Student: The target is the osmotically inducible protein OsmC from Puniceicoccales, or possibly one domain of it: MVQMTVKYEGALRCKVSHEPSGQSFNTDAPIDNNGKGEAASPTDLCAAALGSCMATIIGMQMEKLGFDLTGMRIEVNKEMSNYKPRRIIKLSTEIWLPGKFDDITKRKIINAAKGCPVHHSLSSEIDKPVLIHWQ

The starting binder is a nanobody, numbered sequentially along its chain: QVQLVESGGGLVQSGDSLRLSCTASGRIGDDYIMGWYRQAPGKRRELVADILGNSFLAYADSVKGRFTISRDNTKDTVYLQMNSLKPEDTAVYYCNALDLKKQEEYWGKGTQVTVSS

Structure prediction before any mutation:
């Protein structure tokens, strides 16, 4: 079990602490005069969780096979509903991998990406396409 | 034991669209990678697009933004929508299925796509 601590600090900002490591980070509401630039909103963290999970699961499984995927780049685009209830409706993930792969390895990478726990855990109501770009 | 039957090939002009279909004779579940390959005269067969489930997609760089792979689970059918076709897209297009549980691969007989300038 992993404990996360969230402290509301006023002005729609939170401090989030990861208790096992002691590391922390801040969240902010969507842009107004004070929240821009450096703090993700809570729904932005869902996109970040998806992207970092994809990188981690692909890296973990493919590095066991001897591939160095340092430099893998992932972009996640978040789309919110324009209707109530306000929710995430789409998280589009695009993945660029360093290097060239034969067809068998490409298919192992796709299969590794399907193993992402965050992708499985986020609501099935969210459209979560994952697009892999081969060199 | 999966048979794959392609359809939708033909002769078209540059800039046209074409939709290829691949119907499987058996149930293709979420443990199958379905894909399209192509082979032009004098060239090696190349992977064009893959789909795993309905959400995990991959494309060759040469077709990105022009081609879209999709599948209809109720019909055991995979599609390749090919837009903005170019003469260099001329090839025999093959449907492929990889059963990830059994590690068995199946190929269709191919369908010819010819794009005239």
């Amino acid at each position: 079990m992993v404990q996360m601590t969230v402290k509301y600090e006023g002005a729609l900002r939170c401090k989030v602490s990861h208790e096992p490591s002691g590391q922390s980070f801040n969240t902010d509401a969507p842009i107004d005069n004070n929240g821009k630039g450096e703090a993700a909103s809570p729904t932005d963290l869902c996109a970040a969780a998806l992207g970092s999970c994809m990188a981690t699961i692909i890296g973990m499984q493919m590095e066991k096979l001897g591939f160095d995927l340092t430099g893998m780049r992932i972009e996640v685009n978040k789309e919110m509903s324009n209707y109530k209830p306000r929710r995430i409706i789409k998280l589009s993930t695009e993945i660029w991998l360093p290097g060239k792969f034969d067809d068998i390895t490409k298919r192992k990478i796709i299969n590794a990406a399907k193993g992402c726990p965050v992708h499985h855990s986020l609501s099935s109501e969210i459209d979560k396409p994952v697009l892999i770009h081969w060199q | 034991q999966v048979q794959l039957v392609e359809s939708g090939g033909g002769l078209v002009q540059s800039g046209d669209s074409l939709r290829l279909s691949c119907t499987a004779s058996g149930r293709i579940g979420d443990d199958y990678i379905m894909g399209w390959y192509r082979q032009a005269p004098g060239k090696r067969r190349e992977l064009v697009a893959d789909i795993l489930g309905n959400s995990f997609l991959a494309y060759a760089d040469s077709v990105k933004g022009r081609f879209t792979i999709s599948r209809d689970n109720t019909k055991d059918t995979v599609y390749l929508q090919m837009n903005s076709l170019k003469p260099e897209d001329t090839a025999v297009y093959y449907c492929n299925a990889l059963d990830l549980k059994k590690q068995e691969e199946y190929w269709g007989k191919g369908t010819q796509v010819t794009v005239s300038s």

How does it sit?

Tutor: Its CDR2 runs alongside a target strand, with S55, L57 and Y59 forming backbone hydrogen bonds to the target's V130 and I132. Between these binder residues, F56 and A58 rest against a largely nonpolar surface. On a neighboring target helix, R107 is surrounded by binder side chains, including salt bridges from D50 and E105. Every structure and outcome here is a computer prediction, unconfirmed by experiment.

Student: Taking that design as the incumbent, what do N54G in CDR2 and K101P in CDR3 do? Neither original residue has a steady target contact.

Tutor: The variant is predicted to bind far worse, with no reliable placement on the target. Lost contacts don't explain it. Glycine loosens a backbone and proline restricts it, so altered loop shape is one possibility.

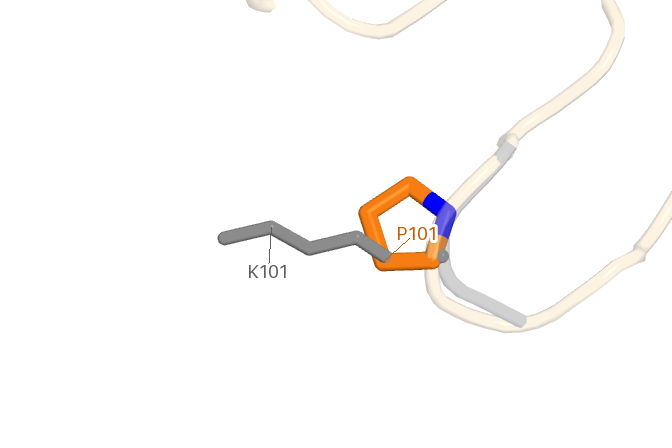
The binder's K101P, overlaid on the incumbent's pose with no target residue near enough to draw; close-ups show old side chains in gray, new ones in orange and target residues in blue. Throughout, dashed lines are the polar contacts of just the one model drawn; a bond that most other predictions lack is treated as absent in the text.

Student: What about D30G and G35D in CDR1? D30 has a backbone hydrogen bond to the target's K114, and G35 only grazes its R107.

Tutor: The modelled interaction gets much weaker, and the pose becomes uncertain. An aspartate near arginine sounds attractive, but position 35 may lack room for it. Losing an acid near K114 could also contribute.

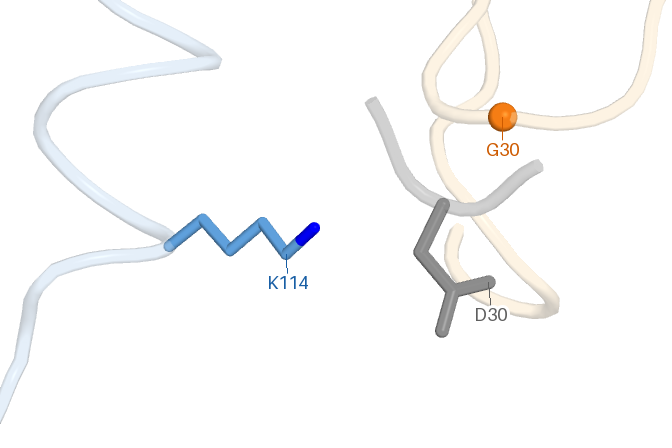
D30G beside the target's K114, overlaid on the incumbent's pose.

Student: In CDR2, L57 bonds through its backbone to the target's V130 and I132, while A58 nestles against its I110, I132 and W134. How do L57I and A58V fare?

Tutor: They come out far behind in the prediction, with no dependable pose. Both add a branch right beside the backbone. That usually suits a strand, but here it may crowd the target and hold the paired strands apart.

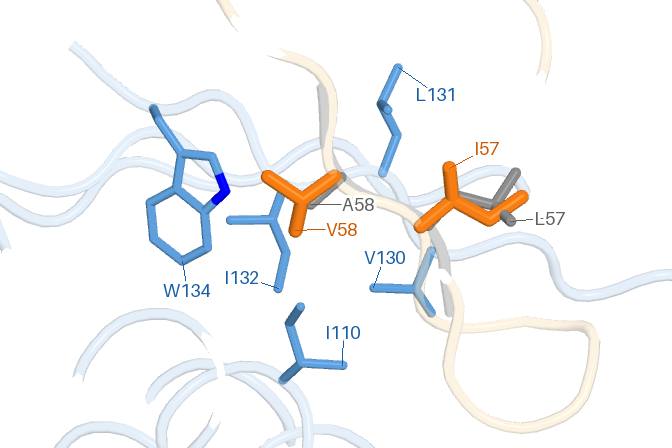
L57I and A58V, overlaid on the incumbent's pose, with target residues I110, V130, I132 and W134.

Student: And I33D with A58Y? I33, in CDR1, leans on the target's R107, and A58 lies against I110, I132 and W134.

Tutor: That pair is computed to be strongly unfavorable, and no convincing complex forms. Tyrosine may be too large for the alanine's space, while aspartate gives up nonpolar contact with the arginine. Either could be responsible.

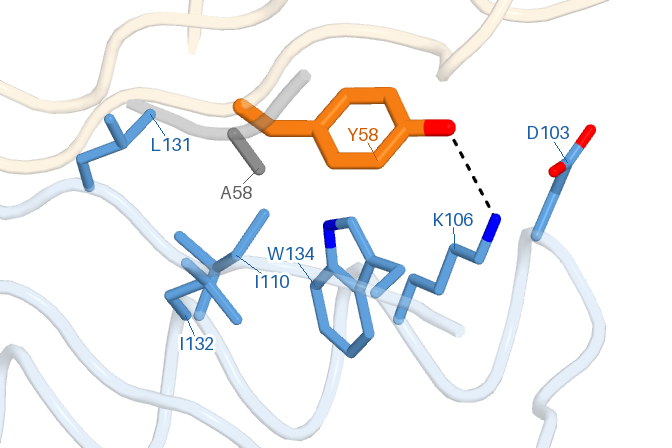
A58Y among target residues including K106, I110, I132 and W134.

Student: Suppose two CDR2 leucines become isoleucines, L52I and L57I. L52 touches the target's I110 and K114, and L57 pairs with its strand.

Tutor: The prediction is for far worse binding, without a settled orientation. Size and hydrophobicity hardly change, so shape is the likely issue, since the branch moves closer to the backbone at both sites.

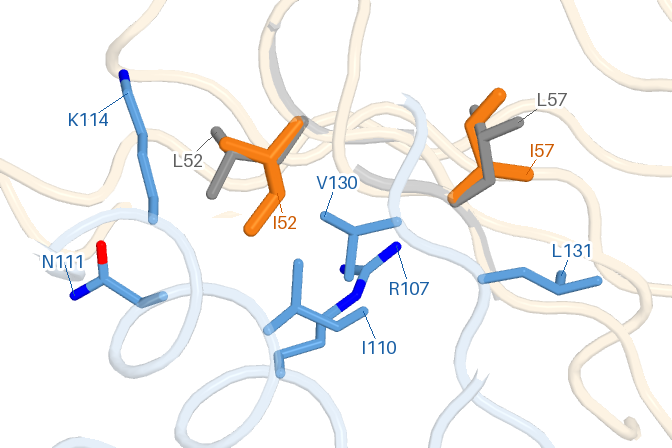
L52I and L57I, overlaid on the incumbent's pose, near the target's I110, K114, V130 and L131.

Student: How about S55E and A58S? S55 makes a backbone bond to the target's V130, and A58 meets the nonpolar patch around I132.

Tutor: Together they are predicted to destabilize the complex severely, leaving its geometry unclear. Serine is small, but burying its hydroxyl without a partner would be costly. The added charge at the end of the strand pairing may also matter.

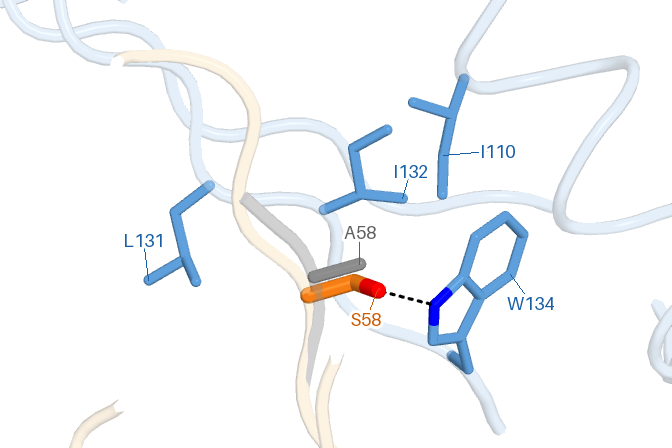
A58S with the target's I110, L131, I132 and W134.

Student: F56, in CDR2, sits among the target's M54, A113, K114, H119 and V130, and L57 bonds to the strand. What happens with F56Y and L57T?

Tutor: The modelled interaction weakens sharply, and the binder finds no clear position. The pocket may have no place for tyrosine's hydroxyl. Threonine also branches at the first side-chain carbon, as isoleucine does, so the cause stays open.

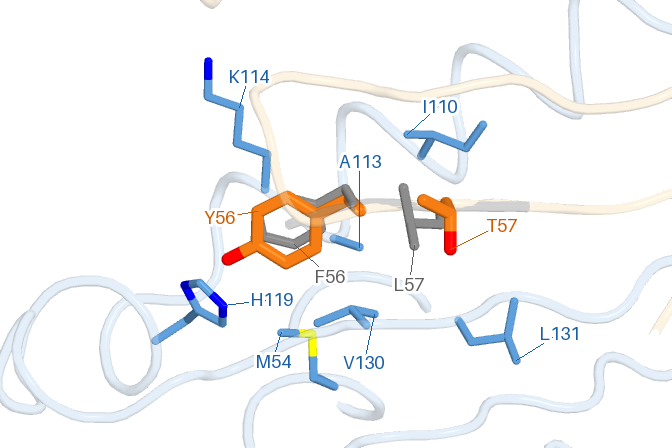
F56Y and L57T, overlaid on the incumbent's pose, with target residues including M54, A113, H119 and V130.

Student: What of L52V and A58I? Both original residues touch the target's I110, with L52 also reaching K114 and A58 reaching I132 and W134.

Tutor: This variant falls far behind in the prediction and has no trustworthy pose. Shrinking one side chain apparently doesn't make room for enlarging the other. Valine may leave a gap while isoleucine crowds the target.

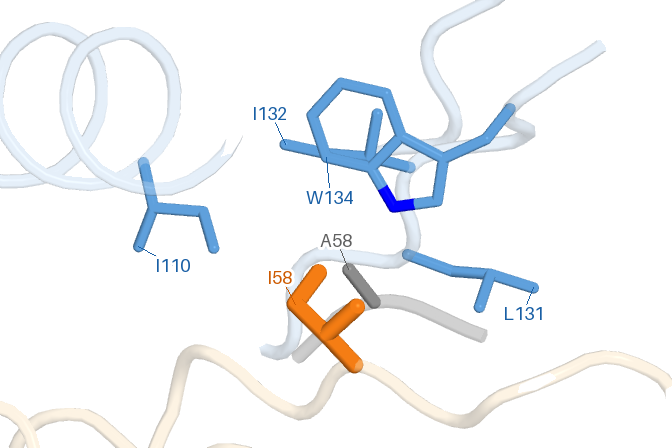
A58I against the target's I110, L131, I132 and W134.

Student: Consider Y59W and L100M. Y59, in CDR2, lies on the target's L131 and bonds to the I132 backbone, while L100, in CDR3, touches its N111.

Tutor: The combination is computed to be highly unfavorable, with the binding arrangement unresolved. Tryptophan's wider ring may fit poorly beside the strand, and the more flexible methionine may sit less snugly than leucine.

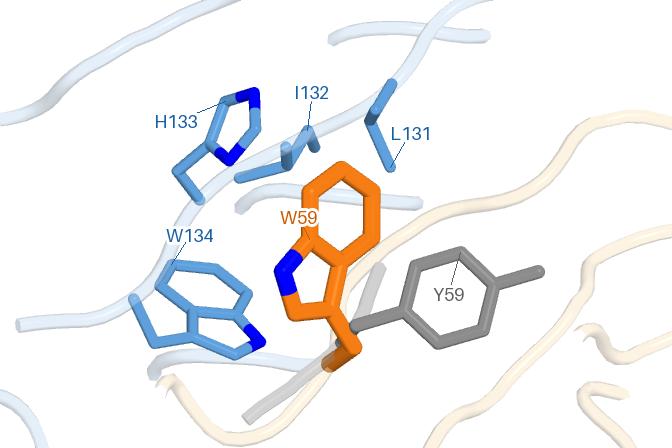
Y59W, overlaid on the incumbent's pose, beside target residues L131, I132, H133 and W134.

Student: And S55H with A58V? S55 bonds to the target's V130, and A58 contacts I110, I132 and W134.

Tutor: They are predicted to bind much worse, with no credible docking. A58V now appears in poor variants with different partners, which makes crowding there more plausible, though it doesn't clear histidine.

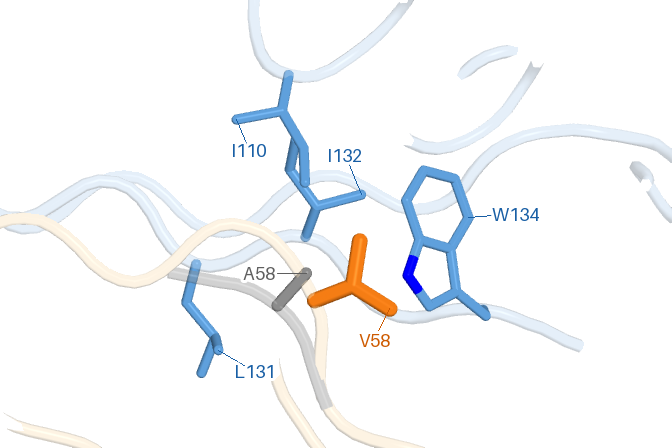
A58V, overlaid on the incumbent's pose, with the target's I110, I132 and W134.

Student: What do G29S in CDR1 and Q103K in CDR3 do? Neither original residue touches the target consistently.

Tutor: The modelled interaction gets stronger, and this variant becomes the incumbent, carrying both mutations forward. Neither new residue makes a steady contact, although the binder's framework K64 gains a hydrogen bond to the target's H133. The contacts offer no direct explanation. Serine might steady CDR1, but its effect can't be separated from the lysine's.

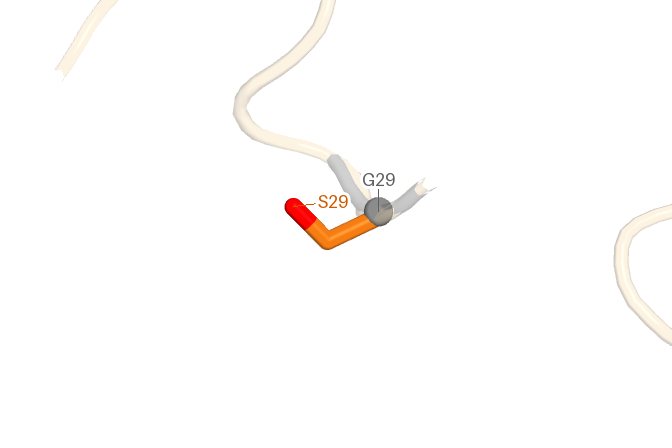
The binder's G29S, with no target residue close enough to draw.

Student: From there, how do Y59W and L100P fare? Y59 rests on the target's L131, and L100 on its N111.

Tutor: They are predicted to destabilize the complex greatly, and the pose is unreliable. Tryptophan again may be too wide, while proline could bend CDR3 away from the helix.

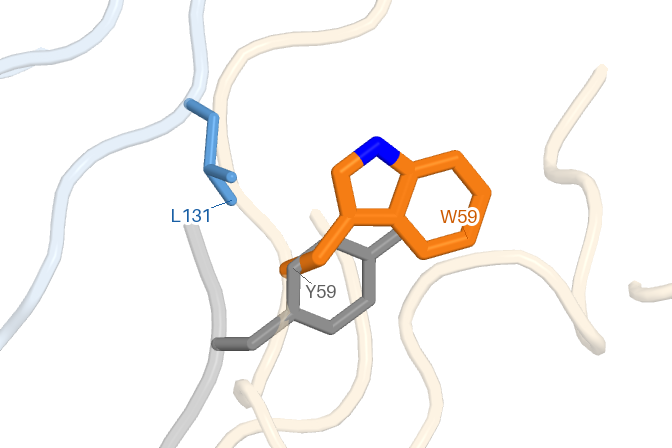
Y59W next to the target's L131.

Student: What about L52A with A58Y? L52 covers the target's I110 and K114, and A58 faces I110, I132 and W134.

Tutor: Predicted binding is far worse, with no well-defined complex. Alanine presumably removes much of the leucine's packing, and that vacancy doesn't seem to accommodate a tyrosine at 58.

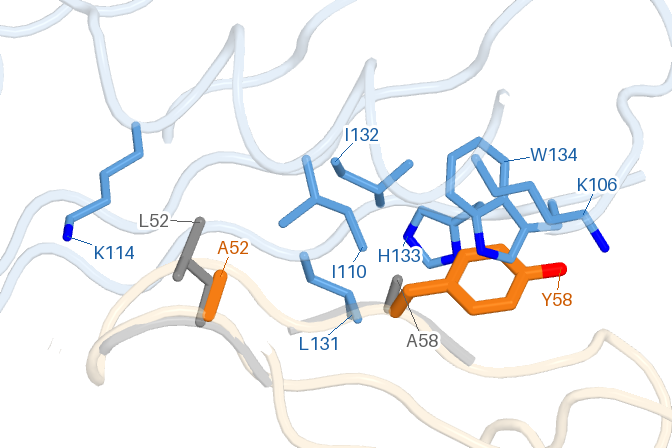
L52A and A58Y, overlaid on the incumbent's pose, with target residues including I110, K114, I132 and W134.

Student: Take L57Y and L98F. L57 has its backbone bonds to the target's V130 and I132, and L98, in CDR3, just brushes R107.

Tutor: The modelled interaction is about unchanged, so the incumbent stays. Y57 keeps the backbone bonds and adds contact with the target's P129 and L131, while F98 settles against R107. The binder's Y59 gains a backbone bond to W134, and its framework Y37 trades packing on R107 for a hydrogen bond. However, D50 loses both its packing and its salt bridge with R107. The gains and losses may cancel.

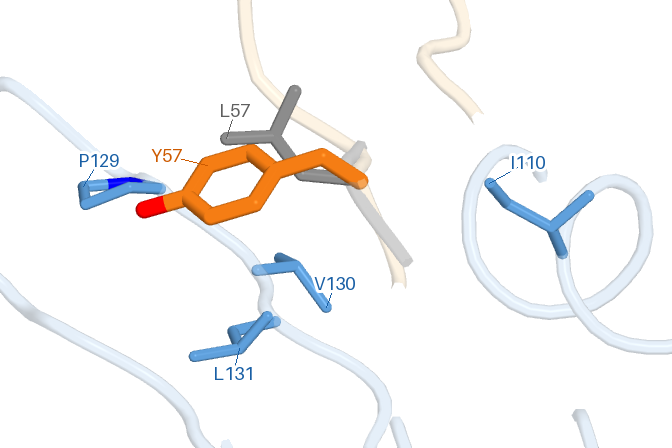
L57Y with the target's I110, P129, V130 and L131.

Student: And D30W with F56E? D30 bonds to the target's K114 through the backbone, and F56 fills the pocket by A113, H119 and V130.

Tutor: The pair is computed to be very unfavorable, and no placement is convincing. Glutamate probably loses the ring's packing and puts a charge in a largely nonpolar site. Tryptophan also removes an acid near K114.

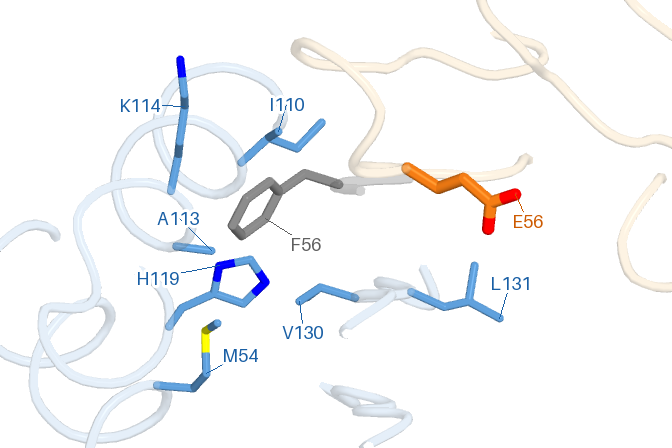
F56E, overlaid on the incumbent's pose, among target residues including M54, A113, K114, H119 and V130.

Student: How do F56Y and Y59R do? F56 occupies that same pocket, and Y59 lies against the target's L131.

Tutor: They come out far behind in the prediction, with the orientation in doubt. The hydroxyl at 56 is again a suspect, but arginine also replaces a flat ring with a flexible, charged chain beside a leucine.

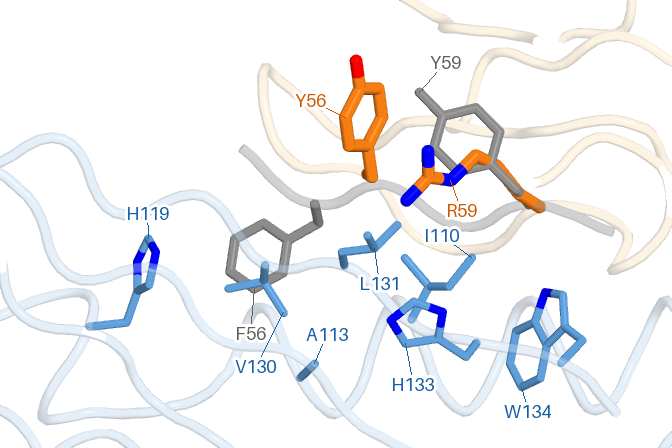
F56Y and Y59R, overlaid on the incumbent's pose, with target residues including A113, H119, V130 and L131.

Student: What about S55T and L57F? S55 bonds to the backbone of the target's V130, and L57 to those of V130 and I132.

Tutor: This variant is predicted to bind better and becomes the incumbent. Both new residues keep those backbone bonds. Elsewhere, the binder's I33 gains contact with the target's I110 and L98 closes on R107, while A58 loses touch with I110. Threonine and phenylalanine both favor strands, so they may firm up CDR2 and shift its seating a little. Neither can be credited alone.

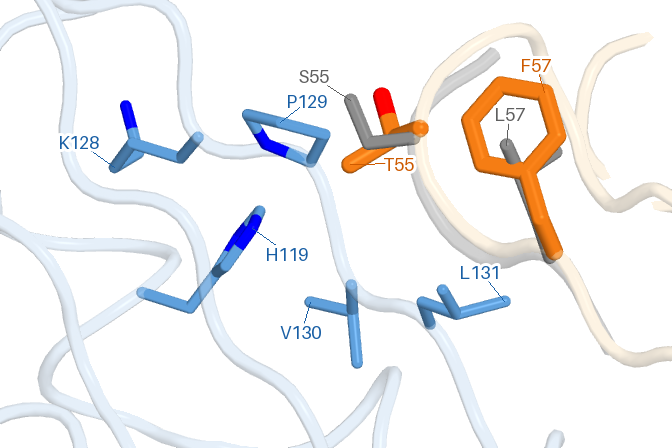
S55T and L57F near the target's H119, K128, P129, V130 and L131.

Student: Which design is best overall?

Tutor: The one carrying G29S, S55T, L57F and Q103K: QVQLVESGGGLVQSGDSLRLSCTASGRISDDYIMGWYRQAPGKRRELVADILGNTFFAYADSVKGRFTISRDNTKDTVYLQMNSLKPEDTAVYYCNALDLKKKEEYWGKGTQVTVSS

It is predicted to bind far better than the start, although confidence in its interface is only moderate. That interface also includes a salt bridge from the binder's D31 to the target's K114.

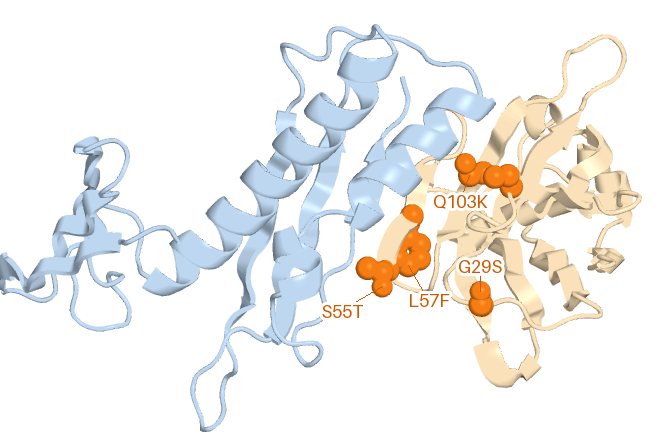
The final complex, with the target in pale blue, the binder in pale orange and the side chains that differ from the start as orange spheres.

Student: So what does this target want from a binder?

Tutor: The predictions favor a CDR2 that pairs its backbone with the target's V130 and I132. Along it, they favor serine or threonine at 55, phenylalanine at 56 for the pocket by A113 and H119, alanine at 58 against I132 and W134, and tyrosine at 59 over L131. Position 57 accepts leucine or an aromatic ring, with phenylalanine in the best design.

On the target's helix, they favor keeping the binder's L52 against I110 and K114, its D30 and D31 near K114, and L100 by N111. The target's R107 is held by the acids D50 and E105, a hydrogen bond from N96, and packing from I33, Y37 and L98.

Since the mutations all come in pairs, the cautions are inferences. The predictions argue against anything larger or more polar than alanine at 58, polar additions at 56, isoleucine or threonine at 57, replacing L52 or Y59, and new glycines or prolines in the loops.